The starting design is a 64-residue minibinder that lays two helices against its target, a response regulator from Chloroflexota (possibly a single domain of the full protein). Nothing is measured in the laboratory: every structure and every outcome is a computed prediction.

Target sequence: MDECDATVEQFGGRPVKVVYIEDNANNQRLLCRMLSKRNVEIELYDNAEDGYTAIHENQPDLIFMDVHLKTKTSGLDLVRQLRHDGVDTPIILVTIFNMMADKKRALEAGCNDFLMKPFEMAQLLNLVDQYAAAS

Starting binder sequence: DERYERLARARKEWWNFLLEQDLPDEAVIRIFKAALERAEREPDGGDPETFDRIAREEYERALQ

Co-folded model of the target and the binder:
Amino acid sequence: MDECDATVEQFGGRPVKVVYIEDNANNQRLLCRMLSKRNVEIELYDNAEDGYTAIHENQPDLIFMDVHLKTKTSGLDLVRQLRHDGVDTPIILVTIFNMMADKKRALEAGCNDFLMKPFEMAQLLNLVDQYAAAS
Amino acid sequence: DERYERLARARKEWWNFLLEQDLPDEAVIRIFKAALERAEREPDGGDPETFDRIAREEYERALQ
């Protein structure tokens, strides 16, 4: 009955580096409050250009990308550019509209998964656990 | 396509509005989920104007 001997210390050791690209400060704070339940370092960007630069410079472990940014560049356009550049970092698309259509477009752009607003803390934390382990 | 964009904007604006109202996160989530669920059941729930009415009603109900 020692199958649970995987050390908790390995899962809570090094902080997961997360980039969140989201133009609304209240959405940024919501995600930060929910992620406070994990050992993460969160970098927040309110536009695609700064987020793009930061991803290349800081090489995060996980990216949350809002589909609808204020700029004309969509979150999906940013994902396409990152994949074109050879960035393989897991990208979770955060969206508020029709999930089936968003899933297809997101997969085609190169996203790894999706998170629909409104989301529960458990959904968010499960994605971190799943994709941080894969990185 | 233009209707889809207007619906997405209406939903985003209501979500952002609820987050600005100094409500507990659980309440914001509950109100917005209720609005989405009603919109799925009502005949014209895919219209931005209908969503706006539904969201306003759910918000006002939650304040009572």

On the binder's first helix, Tyr4 and Ala8 rest on the target's Phe97, while Lys12 reaches its Asp23, Asp66 and His68. Binder Trp15 lies against target Leu30, Ile96, Lys117 and Pro118, and binder Asn16 and Leu19 meet a patch of target asparagines. On the second helix, Ile29, Phe32 and Lys33 gather around the target's Pro118, and Asp25 pairs with the target's Arg33. Each variant is compared with the parent sequence, the best design up to that point.

The first variant changes binder phenylalanine 32 to histidine, where the phenyl ring lies against the target's Ile96 and Pro118. Predicted affinity is lower. The variant has no reliable placement on the target, but a polar ring is probably a poor partner for these nonpolar loop residues. Phe32 stays.

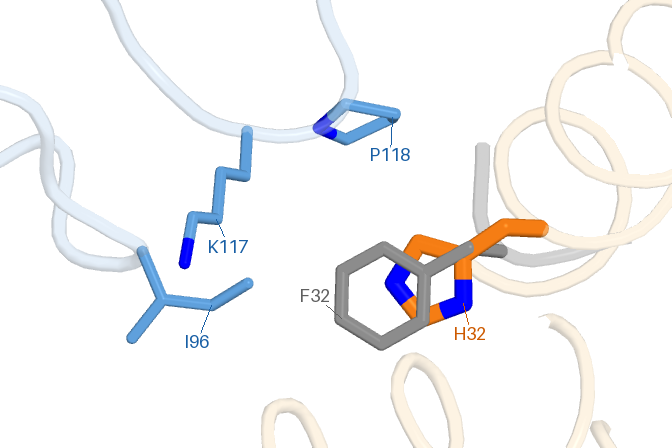
Phenylalanine 32 to histidine beside target Ile96, Lys117 and Pro118, with the old side chain gray, the new one orange and target residues blue. These views use one predicted model apiece and draw its polar contacts as dashes; the text follows the consensus of the predictions, so the two can differ.

Mutating lysine 12 to tyrosine replaces a side chain that forms salt bridges with target Asp23 and Asp66 and a hydrogen bond to the backbone of His68. Computed binding goes down, and the mutation is dropped. The modelled complex is too uncertain to interpret, though a rigid, neutral ring plausibly suits this acidic site less than a flexible cation.

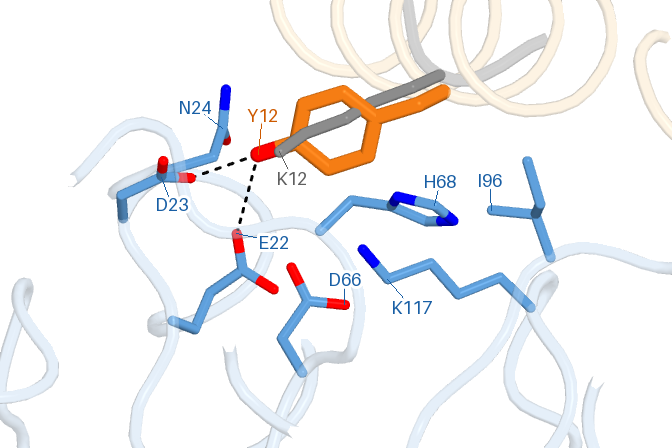
Lysine 12 to tyrosine, with target residues including Asp23, Asp66 and His68.

Another variant takes lysine 12 to arginine, altering the same link to the target's aspartates and His68. It is predicted to bind better and becomes the parent sequence. Arg12 hydrogen-bonds to His68 and rests against it, without the earlier salt bridges. The gain may therefore come from the fit of its broad, flat guanidinium group to the histidine.

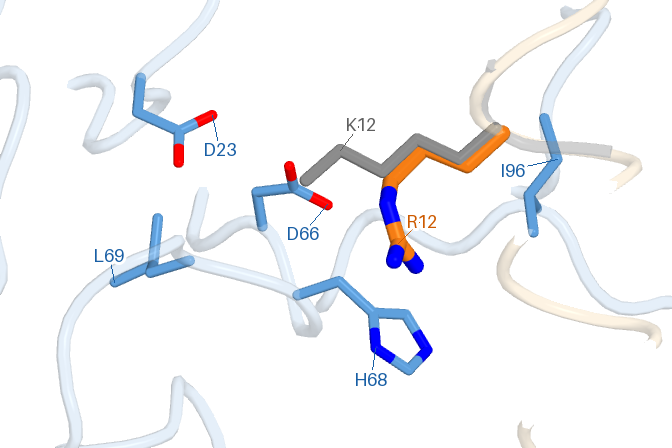
Lysine 12 to arginine near target Asp23, Asp66 and His68.

Binder Leu19 sits against Asn26 and Asn27 on a target helix. With leucine 19 to tyrosine, predicted affinity is much lower, so leucine is kept. No dependable binding mode emerges, and one possibility is that the ring is too large to lie close to that helix.

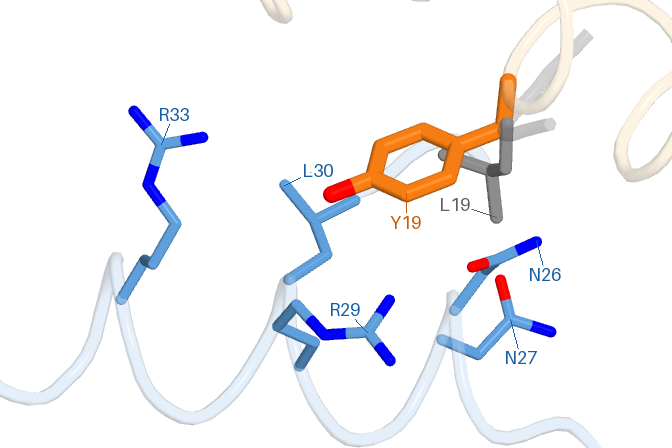
Leucine 19 to tyrosine, facing target Asn26, Asn27, Arg29 and Leu30.

Aspartate 25 to lysine reverses the charge of a binder residue that touches target Leu30 and forms a salt bridge with target Arg33. Computed binding falls steeply, and Asp25 remains. The variant's position on the target is unresolved, but the likely cause is that an attractive pair gives way to neighbouring positive charges.

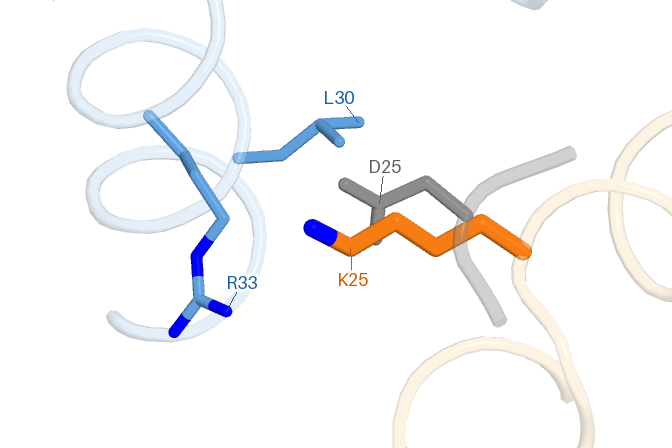
Aspartate 25 to lysine alongside target Leu30 and Arg33.

The parent's Arg12 leans on the target's His68 and hydrogen-bonds to it. The variant with arginine 12 to glutamine is predicted to bind worse and is set aside. Gln12 touches target Ile96 instead of His68. Shorter and uncharged, it seems to lack the reach, and perhaps the charge, that this site favors.

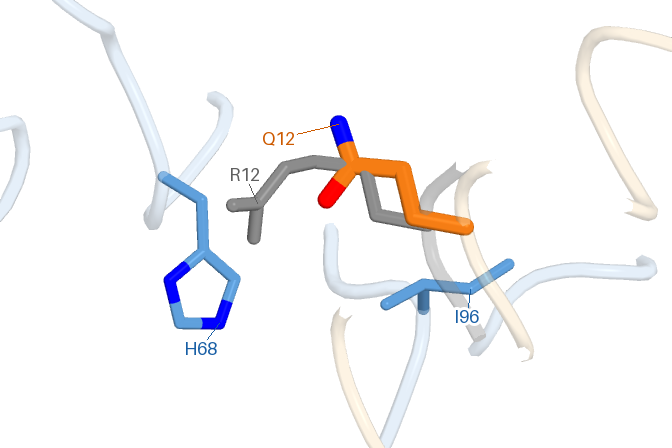
Arginine 12 to glutamine, shown with target His68 and Ile96.

Alanine 8 to asparagine puts a larger, polar group where the binder starts out touching target Phe97. Predicted affinity is about the same, and the parent is retained. Asn8 also contacts Phe97, while binder Leu7 loses its contact with that ring, so the mutation may simply trade one contact for another.

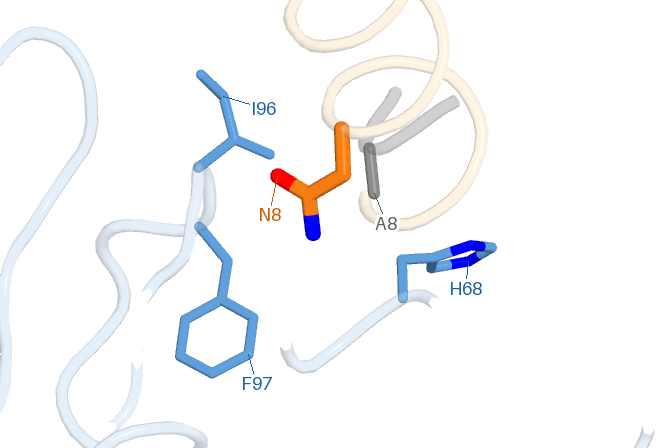
Alanine 8 to asparagine near target His68, Ile96 and Phe97.

Leucine 19 to isoleucine keeps the size of the side chain lying on target Asn26 and Asn27 but moves its branch point. Computed binding goes down, so Leu19 stays. Ile19 holds those contacts and adds target Leu30, which leaves the loss unexplained by contacts alone. Branching next to the backbone may fit less well here, and it is generally less favorable in a helix.

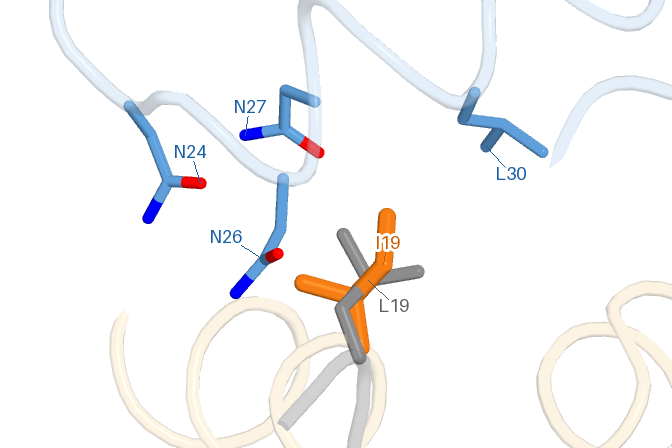
Leucine 19 to isoleucine among target Asn24, Asn26, Asn27 and Leu30.

Phenylalanine 32 to methionine exchanges the ring on target Ile96 and Pro118 for an unbranched nonpolar chain. Predicted affinity is higher, and Met32 joins Arg12 in the parent sequence. The methionine contacts Pro118 but not Ile96, so added contacts do not account for the gain. Its flexibility may let the binder settle more comfortably against the proline's loop.

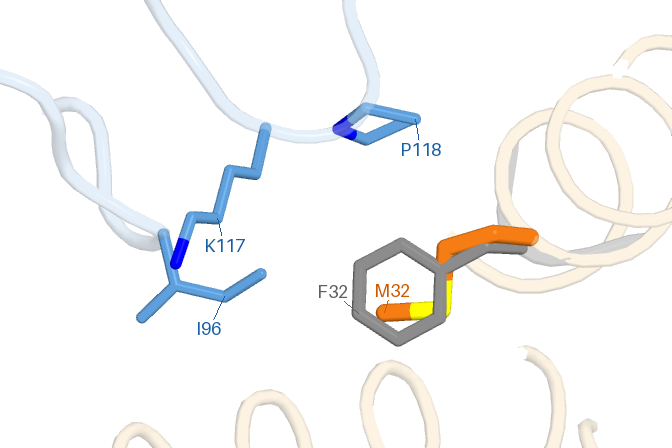
Phenylalanine 32 to methionine, with target Ile96, Lys117 and Pro118.

In the new parent, leucine 19 to phenylalanine alters the residue facing target Asn26 and Asn27. This variant is predicted to bind far worse and is discarded. Phe19 touches only Asn26, binder Trp15 loses target Ile96 and Lys117, and the hydrogen bond from binder Asn16 moves from target Asn27 to Asn24. Binder Asp25 gains a salt bridge with target Arg29, and binder Ile29 meets target Leu30. The ring appears to shift the whole binder, consistent with the poor result for tyrosine.

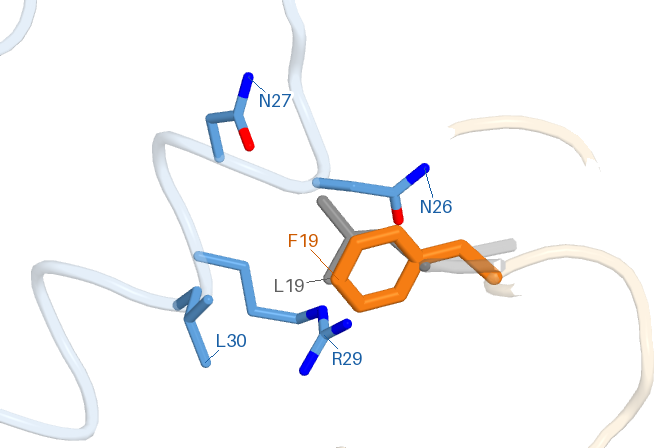
Leucine 19 to phenylalanine opposite target Asn26, Asn27, Arg29 and Leu30.

Binder Trp15 hydrogen-bonds to target Asn27 and spans Leu30, Ile96, Lys117 and Pro118. On mutation of tryptophan 15 to methionine, computed binding drops sharply, and the tryptophan is kept. The variant cannot be placed with confidence. Methionine offers neither the indole's broad face nor its hydrogen-bond donor, and either could matter.

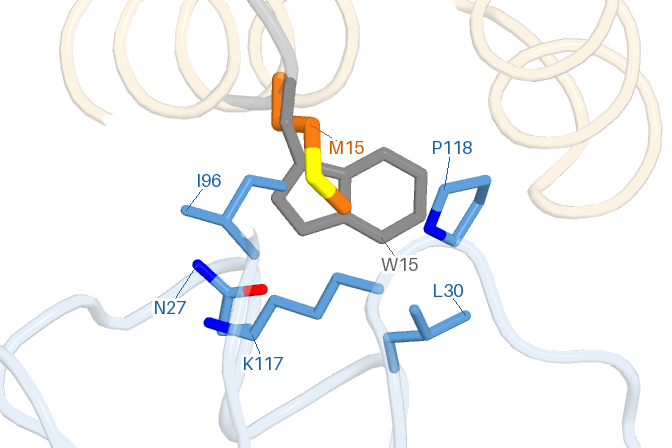
Tryptophan 15 to methionine, superposed on the parent's pose, with target Asn27, Leu30, Ile96, Lys117 and Pro118.

Methionine 32 to tryptophan enlarges the binder side chain that rests on target Pro118. Predicted affinity is far lower, and Met32 stays. No trustworthy structure results, but with methionine ahead of phenylalanine and both histidine and tryptophan faring poorly, the space seems better suited to a pliable nonpolar chain than to a ring.

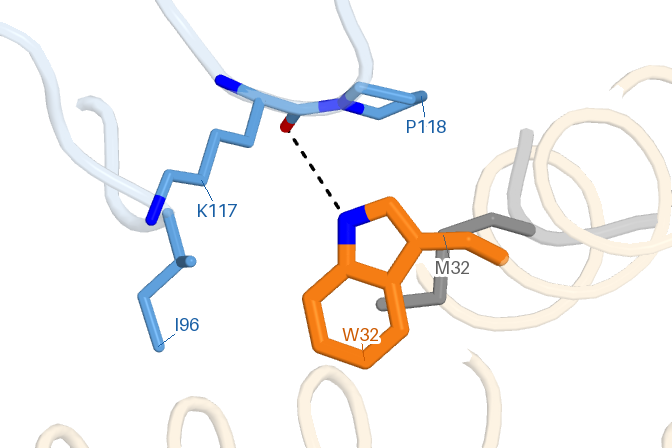
Methionine 32 to tryptophan next to target Ile96, Lys117 and Pro118.

Asparagine 16 to leucine replaces a binder amide that hydrogen-bonds to target Asn27. The variant is predicted to bind much worse and is not carried forward. Leu16 lies against target Asn24, and binder Ala8 regains contact with Phe97. Neither apparently makes up for losing the hydrogen bond and placing a hydrocarbon among polar groups.

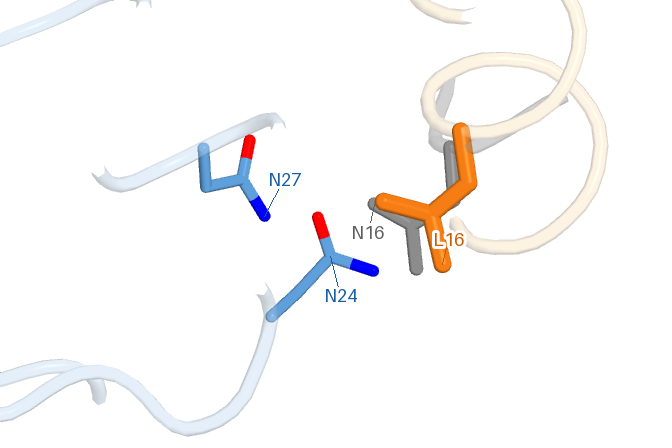
Asparagine 16 to leucine beside target Asn24 and Asn27.

Near the binder's N terminus, Tyr4 now lies on target Phe97 and Met99. Tyrosine 4 to proline leaves computed binding essentially level, and the parent stands. Pro4 only grazes Met99, suggesting that the ring's contacts contribute little. Proline is also more easily accommodated at the start of a helix than in its middle.

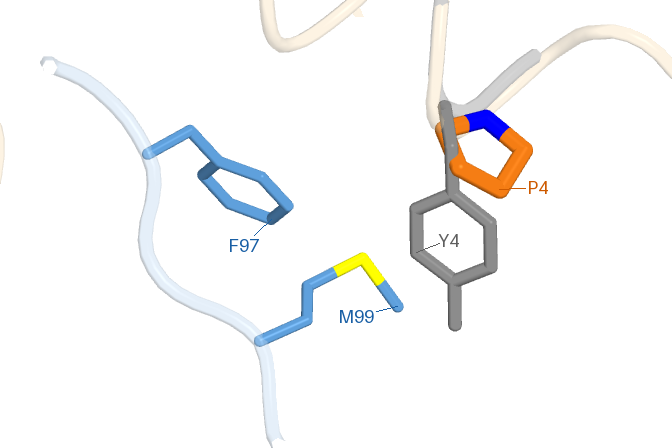
Tyrosine 4 to proline, shown with target Phe97 and Met99.

Binder Ile29 makes only light contact with target Met34, Pro118, Phe119 and Glu120. With isoleucine 29 to histidine, predicted affinity is much lower, so isoleucine remains. His29 presses on target Leu30 and Pro118 and hydrogen-bonds to the backbone of Phe119, while binder Lys33 loses Pro118 and its salt bridge to Glu120. A polar ring may be costly in this largely nonpolar spot, and it may displace neighbouring parts of the interface.

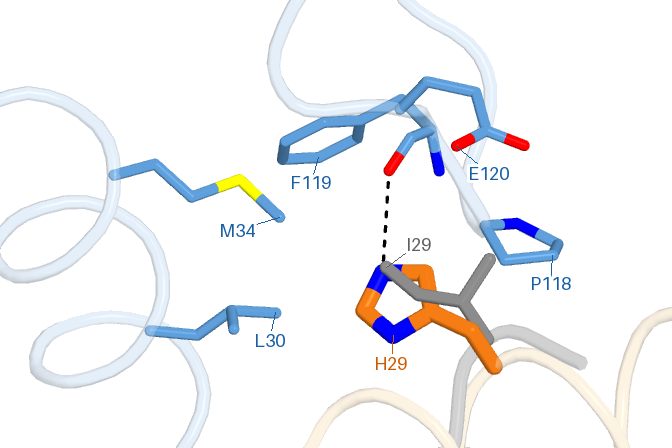
Isoleucine 29 to histidine amid target Leu30, Met34, Pro118, Phe119 and Glu120.

Alanine 8 to methionine lengthens a binder side chain that, in this parent, just brushes target Ile96. The variant is predicted to bind about as well and is not adopted. Met8 reaches target Phe97, but binder Tyr4, Leu7 and Arg11 all lose that ring, with Arg11 moving to Ile96. As with asparagine, the contacts seem to be redistributed without net benefit.

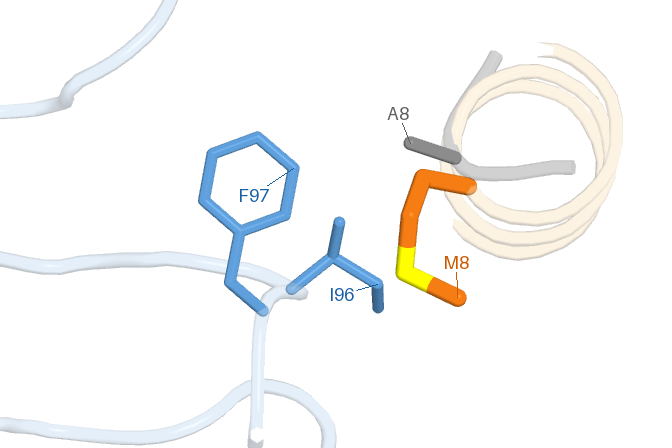
Alanine 8 to methionine near target Ile96 and Phe97.

Binder Lys33 lies along target Pro118 and Glu120 and forms a salt bridge with the glutamate. After lysine 33 to phenylalanine, computed binding is little changed, and lysine is retained. Phe33 covers the same target residues without the charge pair, and binder Arg12 gains contact with target Ile96. The salt bridge thus looks dispensable, at least when other packing replaces it.

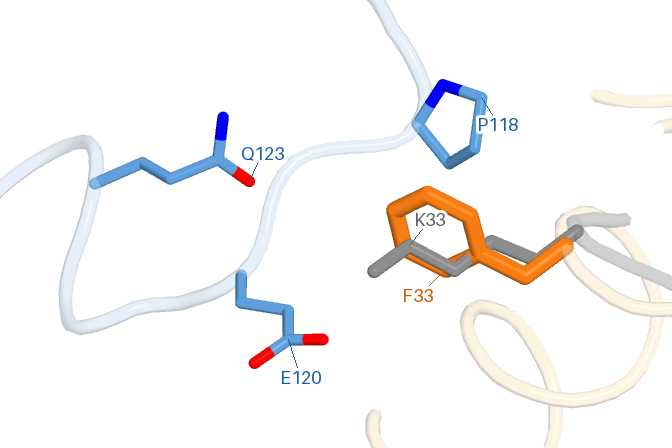
Lysine 33 to phenylalanine, with target Pro118, Glu120 and Gln123.

Tyrosine 4 to phenylalanine removes the hydroxyl from the binder ring on target Phe97 and Met99. Predicted affinity is about unchanged, so the parent keeps Tyr4. Phe4 makes the same contacts, implying that the hydroxyl adds little, in line with the tolerance of proline here.

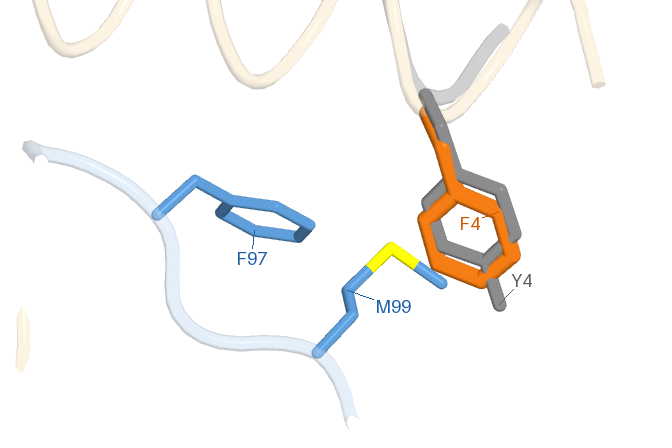
Tyrosine 4 to phenylalanine against target Phe97 and Met99.

The best design overall carries two mutations, lysine 12 to arginine and phenylalanine 32 to methionine. It is predicted to bind far better than the starting design, and its interface is modelled with confidence.

Final binder sequence: DERYERLARARREWWNFLLEQDLPDEAVIRIMKAALERAEREPDGGDPETFDRIAREEYERALQ

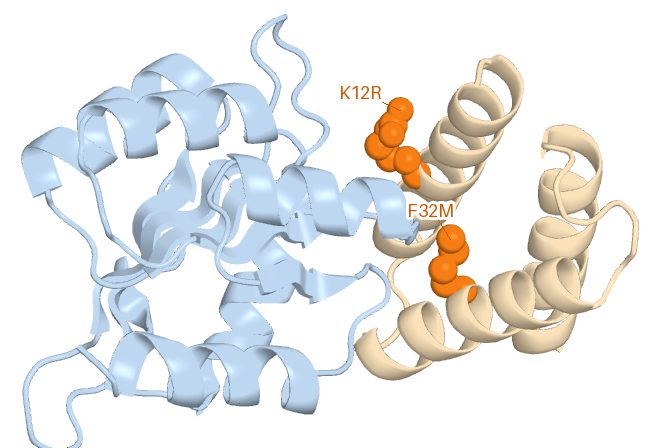
The whole final complex, with the target pale blue, the binder pale orange and the side chains that differ from the start as orange spheres.

For this target, the predictions favor an interface built around binder Trp15, whose large ring covers the surface from target Leu30 to Ile96 and Pro118 while hydrogen-bonding to Asn27. Beside it, they favor an amide at binder position 16 to pair with the same asparagine, and leucine at 19 over its isomer or an aromatic residue. Position 12 does best with long, positively charged arginine against the target's His68. On the second helix, the preferred residues are an acidic one at 25 opposite target Arg33, nonpolar isoleucine at 29 and flexible methionine at 32 against target Pro118.

Binder positions 4, 8 and 33 accept the substitutions tried with little predicted gain or loss. The changes to avoid, on these predictions, are rings at 19, histidine at 29, histidine or tryptophan at 32, a positive charge at 25, neutral replacements at 12, and loss of the indole at 15 or the amide at 16. New contacts alone are a poor guide, since several variants that make them are predicted to bind no better, or worse.